The site on the archaeal DNA/RNA-binding protein Alba poses a mixed chemical problem. A helical face bearing methionine, valine and leucine lies beside the charged, polar end of another helix and the loop that follows it. An antibody Fv spanning both must cover nonpolar surface while making up for the water it strips from polar groups.

The target sequence is: MTDTPIRNQQHNEKFKSETNEIFIGNKPFMKYVVASLMQLQKQENKEAVIKARGKFISRAVDIAEVTKKKLKETDNLELKEEIKIGTDSFKNTEGKDINVSTIDILLRKQ

The starting Fv is: VH: QVQLQESGPGLVKPSETLSLTCTVSGFSVSSIALHWVRQAPGKGLEWLGVIITTGSTSYNTPFTSRLTISVDTSKNQFSLKLSSVTAADTAVYYCARNTFIYFAHWGQGTLVTVSS VL: EIVLTQSPDFQSVTPKEKVTITCRASQSVGGLLHWYQQKPDQSPKLLIKHASTLVSGIPSRFSGSGSGTDFTLTINSLEAEDAATYYCQQLLLYTSTFGQGTKLEIK

A model of the two together, with the target as the first chain:
Amino acid sequence: MTDTPIRNQQHNEKFKSETNEIFIGNKPFMKYVVASLMQLQKQENKEAVIKARGKFISRAVDIAEVTKKKLKETDNLELKEEIKIGTDSFKNTEGKDINVSTIDILLRKQ
Amino acid sequence: QVQLQESGPGLVKPSETLSLTCTVSGFSVSSIALHWVRQAPGKGLEWLGVIITTGSTSYNTPFTSRLTISVDTSKNQFSLKLSSVTAADTAVYYCARNTFIYFAHWGQGTLVTVSS
Amino acid sequence: EIVLTQSPDFQSVTPKEKVTITCRASQSVGGLLHWYQQKPDQSPKLLIKHASTLVSGIPSRFSGSGSGTDFTLTINSLEAEDAATYYCQQLLLYTSTFGQGTKLEIK
């Protein structure tokens, strides 16, 4: 009923716009690219972290690659890329175990 | 230190091609996106186009048929050519350097007058 | 194309007063909006990047705010040297547009 992944909801709502993490979902593709660029332009930030789960993983890879390409093409900025994959586990409304793949893509300024 | 300097003829006849060069120093012309912006007397800033590090260009829509931006890496210059000019093309022309997604470095500008 | 519309076009202002200039984008630009100052016969000078980040060397009386489509440049206590034309700019993809400009004069 309302027990759609509570851990995911709490995590995403805690630090809106105050972290270097961009959580990929259903918003327009370019909104995520813009968010990544905004994090990377800040002098105090060494990196932006693009995070996704399940069906959004391919989208996260696409966003990371577009962000890298754009900065290389406009600023000759080479971003170092570090990728971490994993699994999140939780129970659905029926008490059934659900495993979902995760990705963290770290884009670092040199 | 980063510098950009426009050069070219100050007077161009109608229907001819306006040709300007921006000489850059403190960085390689091929290492960063470079833009042209113009400003007609008493009017606002008008973005014309960009050349990016791959040599690809993107032009403001009204200029797509008349504008060419190119780079000469051996001279560390990039250029603007605007064909079929009219009096409406009279303006101060600026070159500007991309810094992330804004323009922190501009040339001083050069006035081009289109007149018979 | 993203159109930027500034308001007002012109404003005559008294020193020490607070000045507010607005910029409205026809589509969301997120926070990728920048403000420039241009004095007569000079190149534009970047004041504020990414809506609200003050550029090093720019006096703290200048500030910016907004996101999405509605943006504001504020001069908190106007000085005579602030008489100039102010432009907002977006550069989202490989294209850019400028607002039409706001001219400030000293009364």

All structures and outcomes here are computational predictions, and none has been measured in the laboratory. Antibody residues are marked HC or LC for heavy or light chain and numbered sequentially along each; unmarked residues belong to Alba.

In the starting model, the heavy chain meets the helix end and loop from L71 to L77, with HC F100 reaching across to L40 and Q41. The light chain covers M30, V34, M38 and Q41, and also meets E73 and T74. This Fv is the initial working design, and each variant is built on and compared with the working design of the moment.

HC S31L is predicted to be severely damaging. The serine only grazes D75 and N76, yet with leucine the complex cannot be modelled with confidence. A larger, nonpolar side chain may sit poorly against this polar rim, although such faint contacts hardly explain the size of the effect.

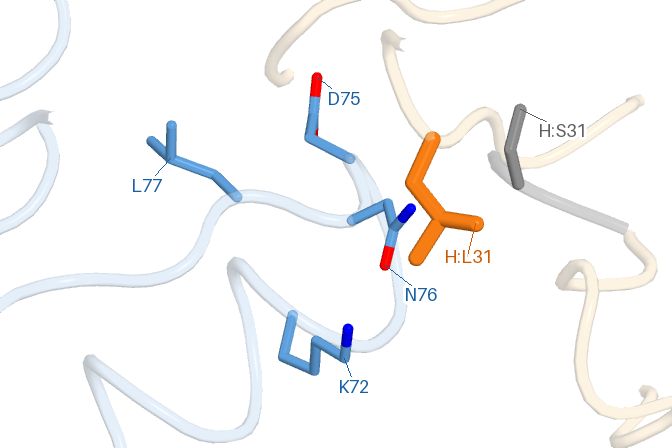
HC S31L is overlaid on the earlier pose near D75 and N76, with the old side chain gray, the new one orange and target residues blue. Only one of the repeated predictions is pictured each time, with dashes for its possible hydrogen bonds; the text goes by what most predictions agree on, which may be fewer bonds.

LC Y94D underperforms by a wide margin in silico. The tyrosine hydrogen-bonds to E73 and rests against T74, whereas the aspartate variant has no reliable placement. Putting a carboxylate beside that of E73 plausibly turns an attraction into a repulsion.

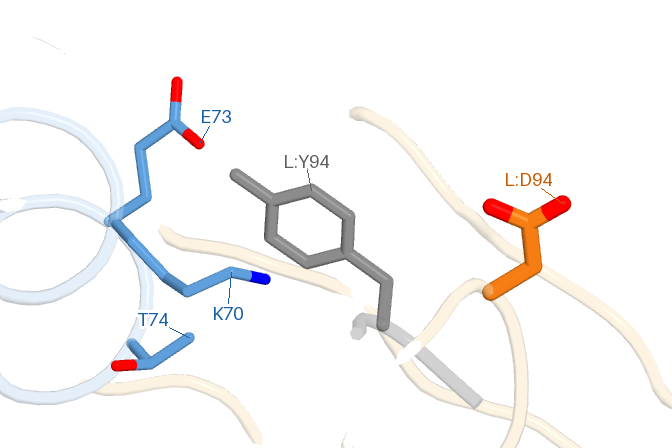
LC Y94D is overlaid on the earlier pose beside K70, E73 and T74.

LC G30Y is predicted to strengthen binding. Glycine at this CDR-L1 position makes no lasting contact, while tyrosine lies against M30, K31 and V34. Its broad ring probably suits both the nonpolar side chains and the hydrocarbon stem of the lysine. Although HC F100 loses contact with L40, the change enters the working design.

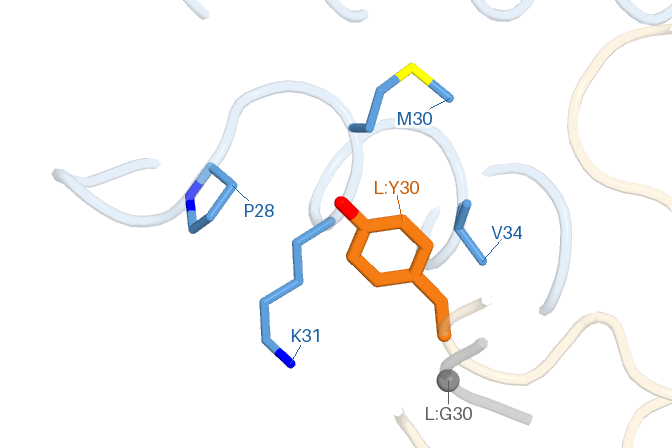
LC G30Y is shown with P28, M30, K31 and V34.

With HC A33Y, predicted binding weakens sharply. The alanine sits against T74, and their backbones share a hydrogen bond; with tyrosine, no dependable complex emerges. Main chains this close probably leave no room for an aromatic ring.

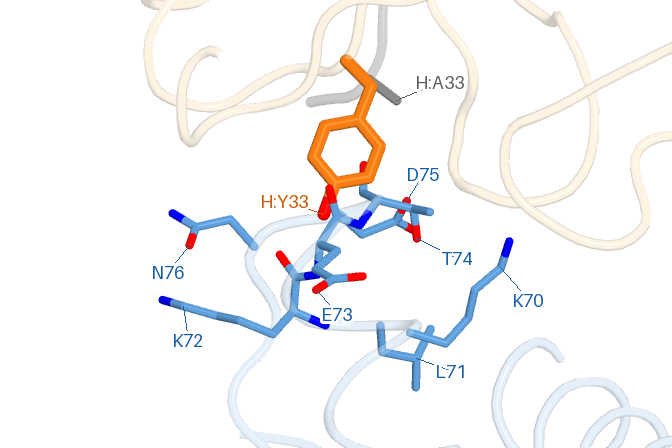
HC A33Y is superimposed on the earlier pose along K70 to N76.

LC Y30H underperforms the working design in silico. Histidine retains the contact with V34 but gives up M30 and K31. The smaller, more polar ring seems to cover too little of the patch, so aromatic character alone does not appear to be enough.

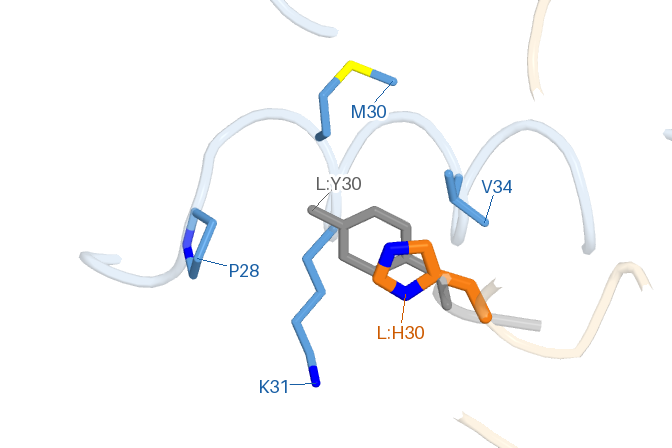
LC Y30H appears beside P28, M30, K31 and V34.

For HC F100V, the prediction is a large loss of binding. In the working design this CDR-H3 phenylalanine presses against L37 and Q41, and the valine variant cannot be placed with confidence. Valine is also hydrophobic, but it is short and branches close to the backbone, which suggests that the reach and flat surface of the ring matter.

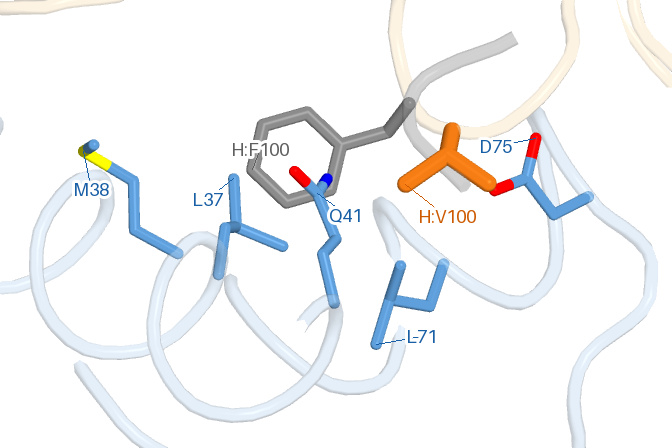
HC F100V is shown among L37, M38, Q41, L71 and D75.

LC Y94S is predicted to be tolerated, performing about as well as the working design. The tyrosine lies along K70, E73 and T74 and hydrogen-bonds to E73; serine merely brushes K70, while HC F100 regains L40. The ring thus appears dispensable, which points to charge as the likelier trouble with aspartate, though that change was made in the starting Fv. The working design keeps tyrosine.

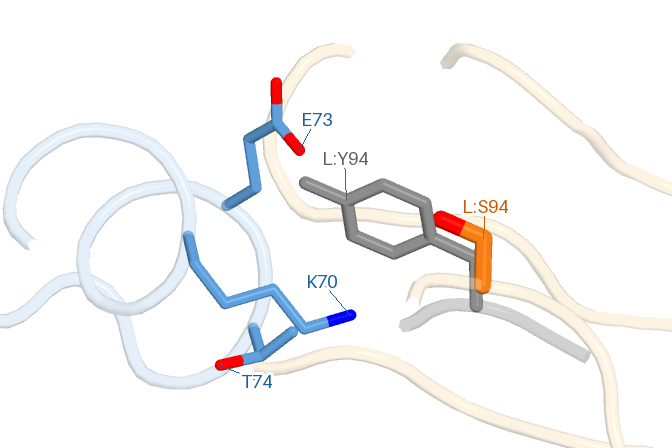
LC Y94S is drawn with K70, E73 and T74.

LC Y30R is predicted to be highly damaging. The tyrosine's packing against M30, K31 and V34 gives way to a complex too uncertain to interpret. Arginine has length but lacks the broad nonpolar face, and its positive charge may be repelled by K31.

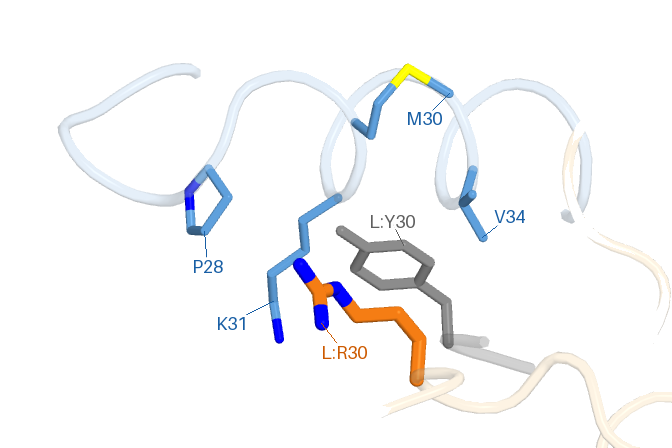
LC Y30R is shown next to P28, M30, K31 and V34.

HC I101Q outperforms the working design by a large margin in silico. Isoleucine contacts Q41 and L77, whereas glutamine lies against L37. Elsewhere, HC I32 regains contact with D75 and HC N98 recovers its hydrogen bond to the T74 backbone, while LC Y94 stops packing against E73. A flexible, polar side chain may let CDR-H3 settle better against the helix end, spreading the benefit to its neighbours. The change is carried forward alongside LC G30Y.

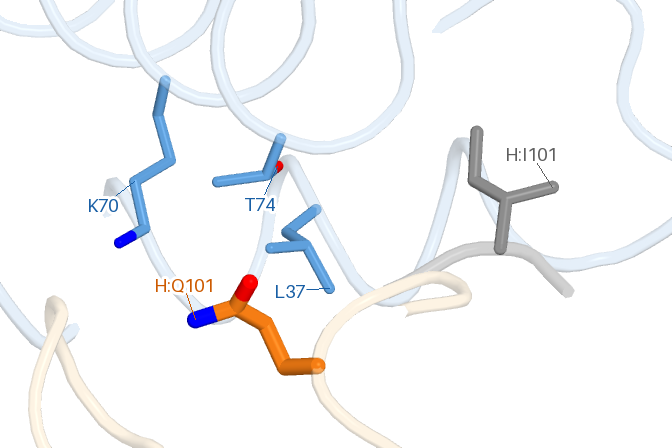
HC I101Q is shown with L37, K70 and T74, with the old binder laid onto the new pose.

HC T53E is expected to weaken binding greatly. This CDR-H2 threonine hydrogen-bonds to the backbone of K72 and E73, rests on E73 and also bonds to it main chain to main chain. The glutamate variant yields no trustworthy arrangement. A hydroxyl can donate to the carbonyls exposed at a helix end; a carboxylate cannot, and it would probably be repelled by E73 as well.

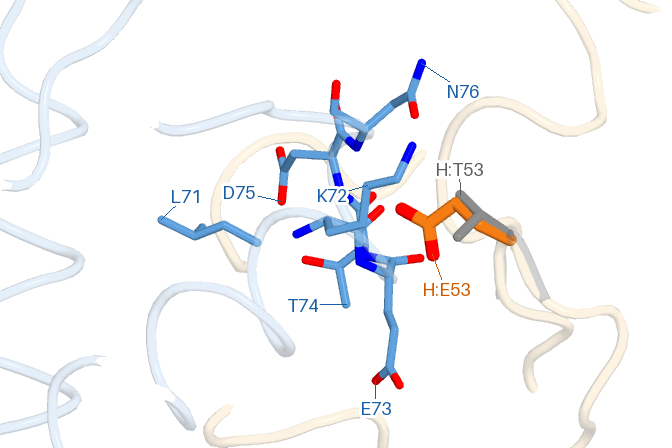
HC T53E is overlaid on the earlier pose along L71 to N76.

The paired change HC I32Y/LC L93F is predicted to be advantageous. LC L93 touches M30 and makes a backbone hydrogen bond to K70, while the phenylalanine packs among M30, V33, L37 and K70. At HC 32, the isoleucine's packing on D75 becomes a glancing approach to T74 and D75. In addition, HC F100 now rests against D75 and HC Q101 hydrogen-bonds to T74. Fuller coverage of the nonpolar face is a plausible cause, but neither change is tested alone. Both join the working design.

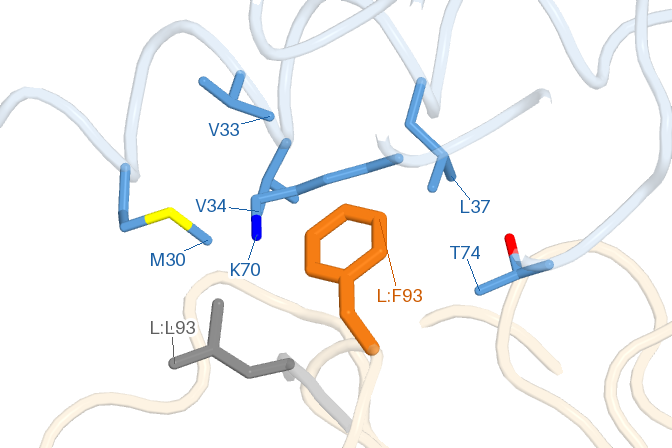
LC L93F is shown among M30, V33, V34, L37, K70 and T74.

LC H50I/LC Y94W underperforms heavily in silico. Isoleucine contacts M38 and Q41 as the histidine does, and tryptophan keeps the hydrogen bond to E73 while adding packing against E73 and T74. The losses lie in the heavy chain: HC N98 no longer bonds to D75 or the T74 backbone, and HC F100 stops packing against D75. The bulkier ring may shift the helix end away from CDR-H3, but its effect cannot be separated from that of the isoleucine.

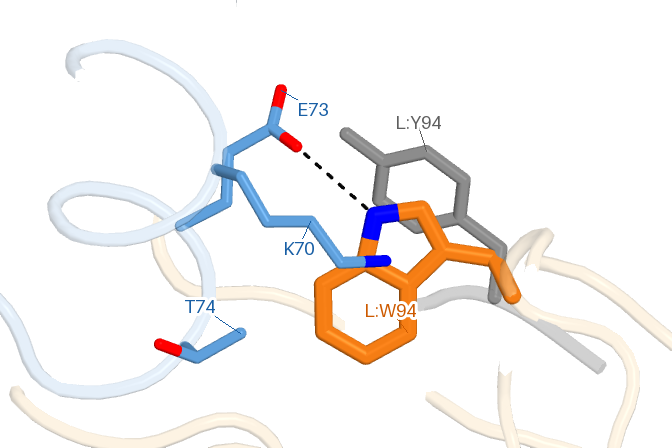
LC Y94W appears with K70, E73 and T74.

HC Q101G is predicted to weaken binding. The glutamine's hydrogen bond to T74 disappears, and glycine makes no persistent contact. HC Y32 picks up N76, but HC N98 loses its bond to the T74 backbone and LC F93 loses V33 and L37. As in the comparison with isoleucine, glutamine seems to support the contacts around it.

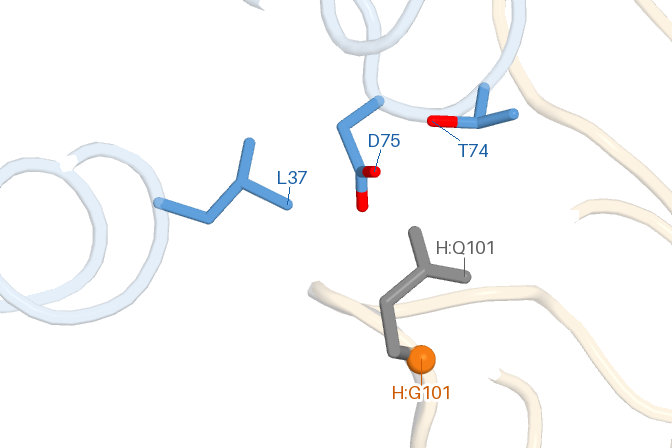
HC Q101G is drawn beside L37, T74 and D75.

HC S31T leaves predicted binding essentially unchanged. Where serine skims D75 and N76, threonine packs against N76 and forms a backbone-to-backbone hydrogen bond with it. These contacts bring no evident benefit, and serine stays. Set beside the leucine result in the starting Fv, this suggests a preference for small hydroxyl-bearing residues.

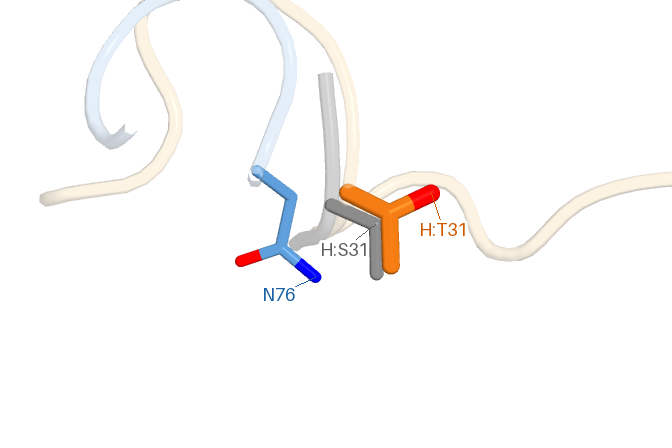
HC S31T is shown next to N76.

HC T99S is predicted to be neutral. Threonine and serine both make only marginal contact with D75, so the lost methyl group probably contributes little to the interface. The change is not adopted.

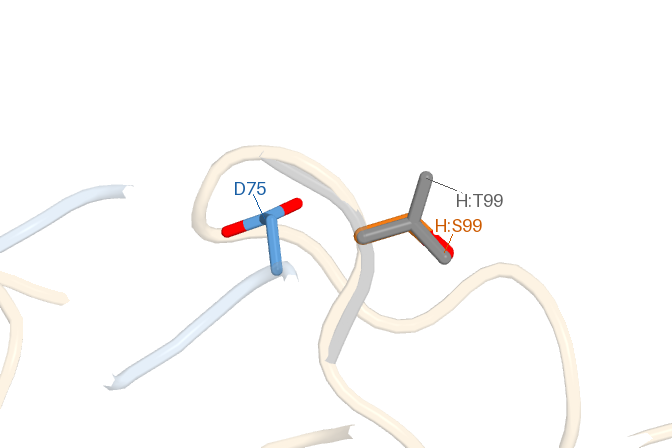
HC T99S is drawn with D75.

In silico, LC F93Y underperforms the working design. Tyrosine keeps M30 and makes a backbone hydrogen bond to K70, but gives up the phenylalanine's packing against V33, L37 and K70. HC Q101 loses its bond to T74, HC F100 trades packing on D75 for L40, and LC Y30 gains P28. The added hydroxyl is probably hard to bury in this nonpolar spot and may displace the ring.

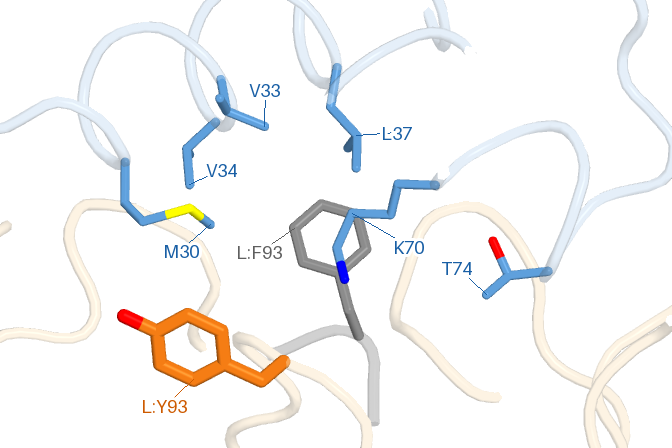
LC F93Y appears among M30, V33, V34, L37, K70 and T74.

HC Y32E/LC F93W is predicted to be very damaging. Beforehand, the tyrosine lightly touches T74 and D75 and the phenylalanine sits among M30, V33, L37 and K70; afterwards, the Fv has no reliable position. Glutamate may be repelled by D75, and tryptophan may be too large for its space. Either or both could be responsible.

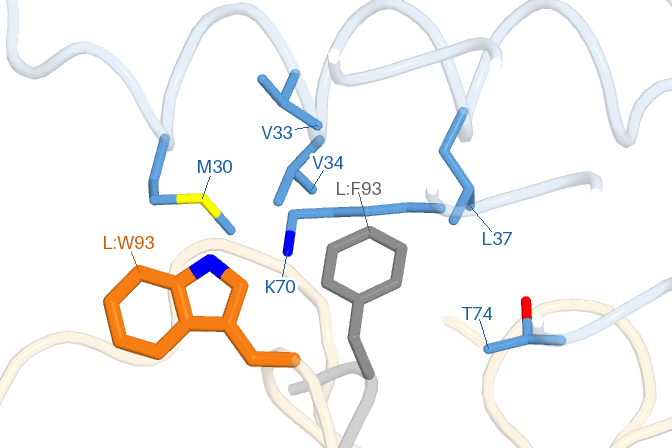
LC F93W is superimposed on the earlier pose near M30, V33, L37 and K70.

HC T99R is predicted to be tolerated, with no clear gain or loss. Like threonine, arginine scarcely reaches D75, and no salt bridge appears despite their opposite charges. Since both serine and arginine are accepted, this side chain probably points away from the target. Threonine is retained.

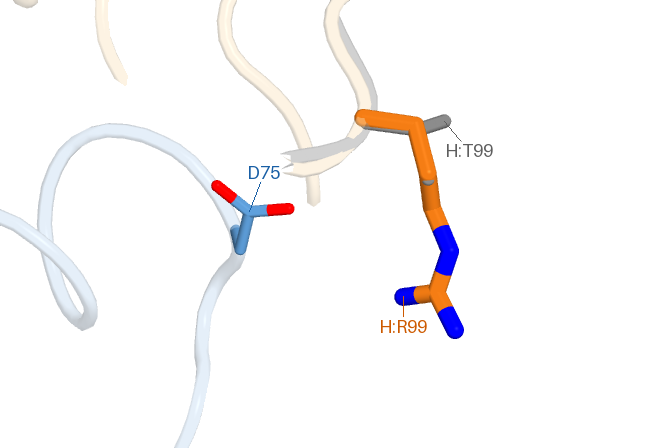
HC T99R is shown beside D75.

The best design of the series carries HC I32Y/HC I101Q/LC G30Y/LC L93F. It far outperforms the starting Fv in silico, and its interface is modelled with confidence.

Its sequence is: VH: QVQLQESGPGLVKPSETLSLTCTVSGFSVSSYALHWVRQAPGKGLEWLGVIITTGSTSYNTPFTSRLTISVDTSKNQFSLKLSSVTAADTAVYYCARNTFQYFAHWGQGTLVTVSS VL: EIVLTQSPDFQSVTPKEKVTITCRASQSVYGLLHWYQQKPDQSPKLLIKHASTLVSGIPSRFSGSGSGTDFTLTINSLEAEDAATYYCQQLLFYTSTFGQGTKLEIK

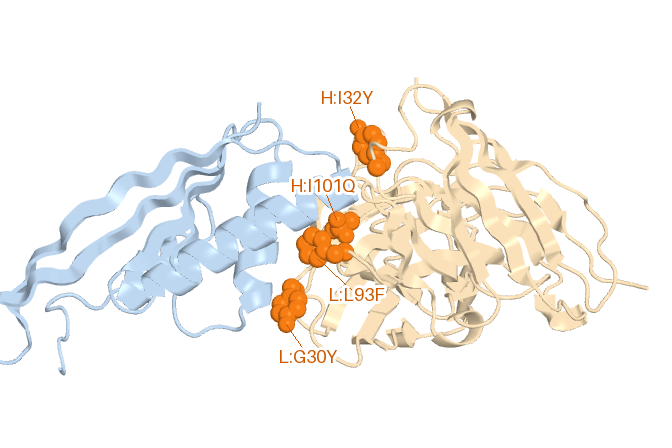
The whole final complex is shown with Alba in pale blue, the Fv in pale orange and the side chains that differ from the start as orange spheres.

On Alba's nonpolar helical face, the predictions favor aromatic rings matched to their surroundings. Tyrosine at LC 30 covers M30, K31 and V34, and is preferred to glycine, histidine or arginine. Phenylalanine at LC 93 fits among M30, V33, L37 and K70, where even an added hydroxyl is disfavored. Phenylalanine at HC 100 links L37 and Q41 to L71, D75 and L77, and valine is a poor substitute. LC L32 and LC H50 complete the cover over V34, M38 and Q41, though neither is varied alone.

At the polar helix end, the predictions favor close approach and neutral hydrogen-bonding groups: a small alanine at HC 33 against T74, threonine at HC 53 for the backbone of K72 and E73, asparagine at HC 98 (never varied) for T74 and D75, and glutamine at HC 101 for T74. There is latitude at HC 99, while HC 31 accepts threonine and LC 94 accepts serine. The features predicted to cost most, besides loss of the HC 100 ring, are bulk at HC 31 or HC 33, acidic side chains facing E73, and positive charge beside K31.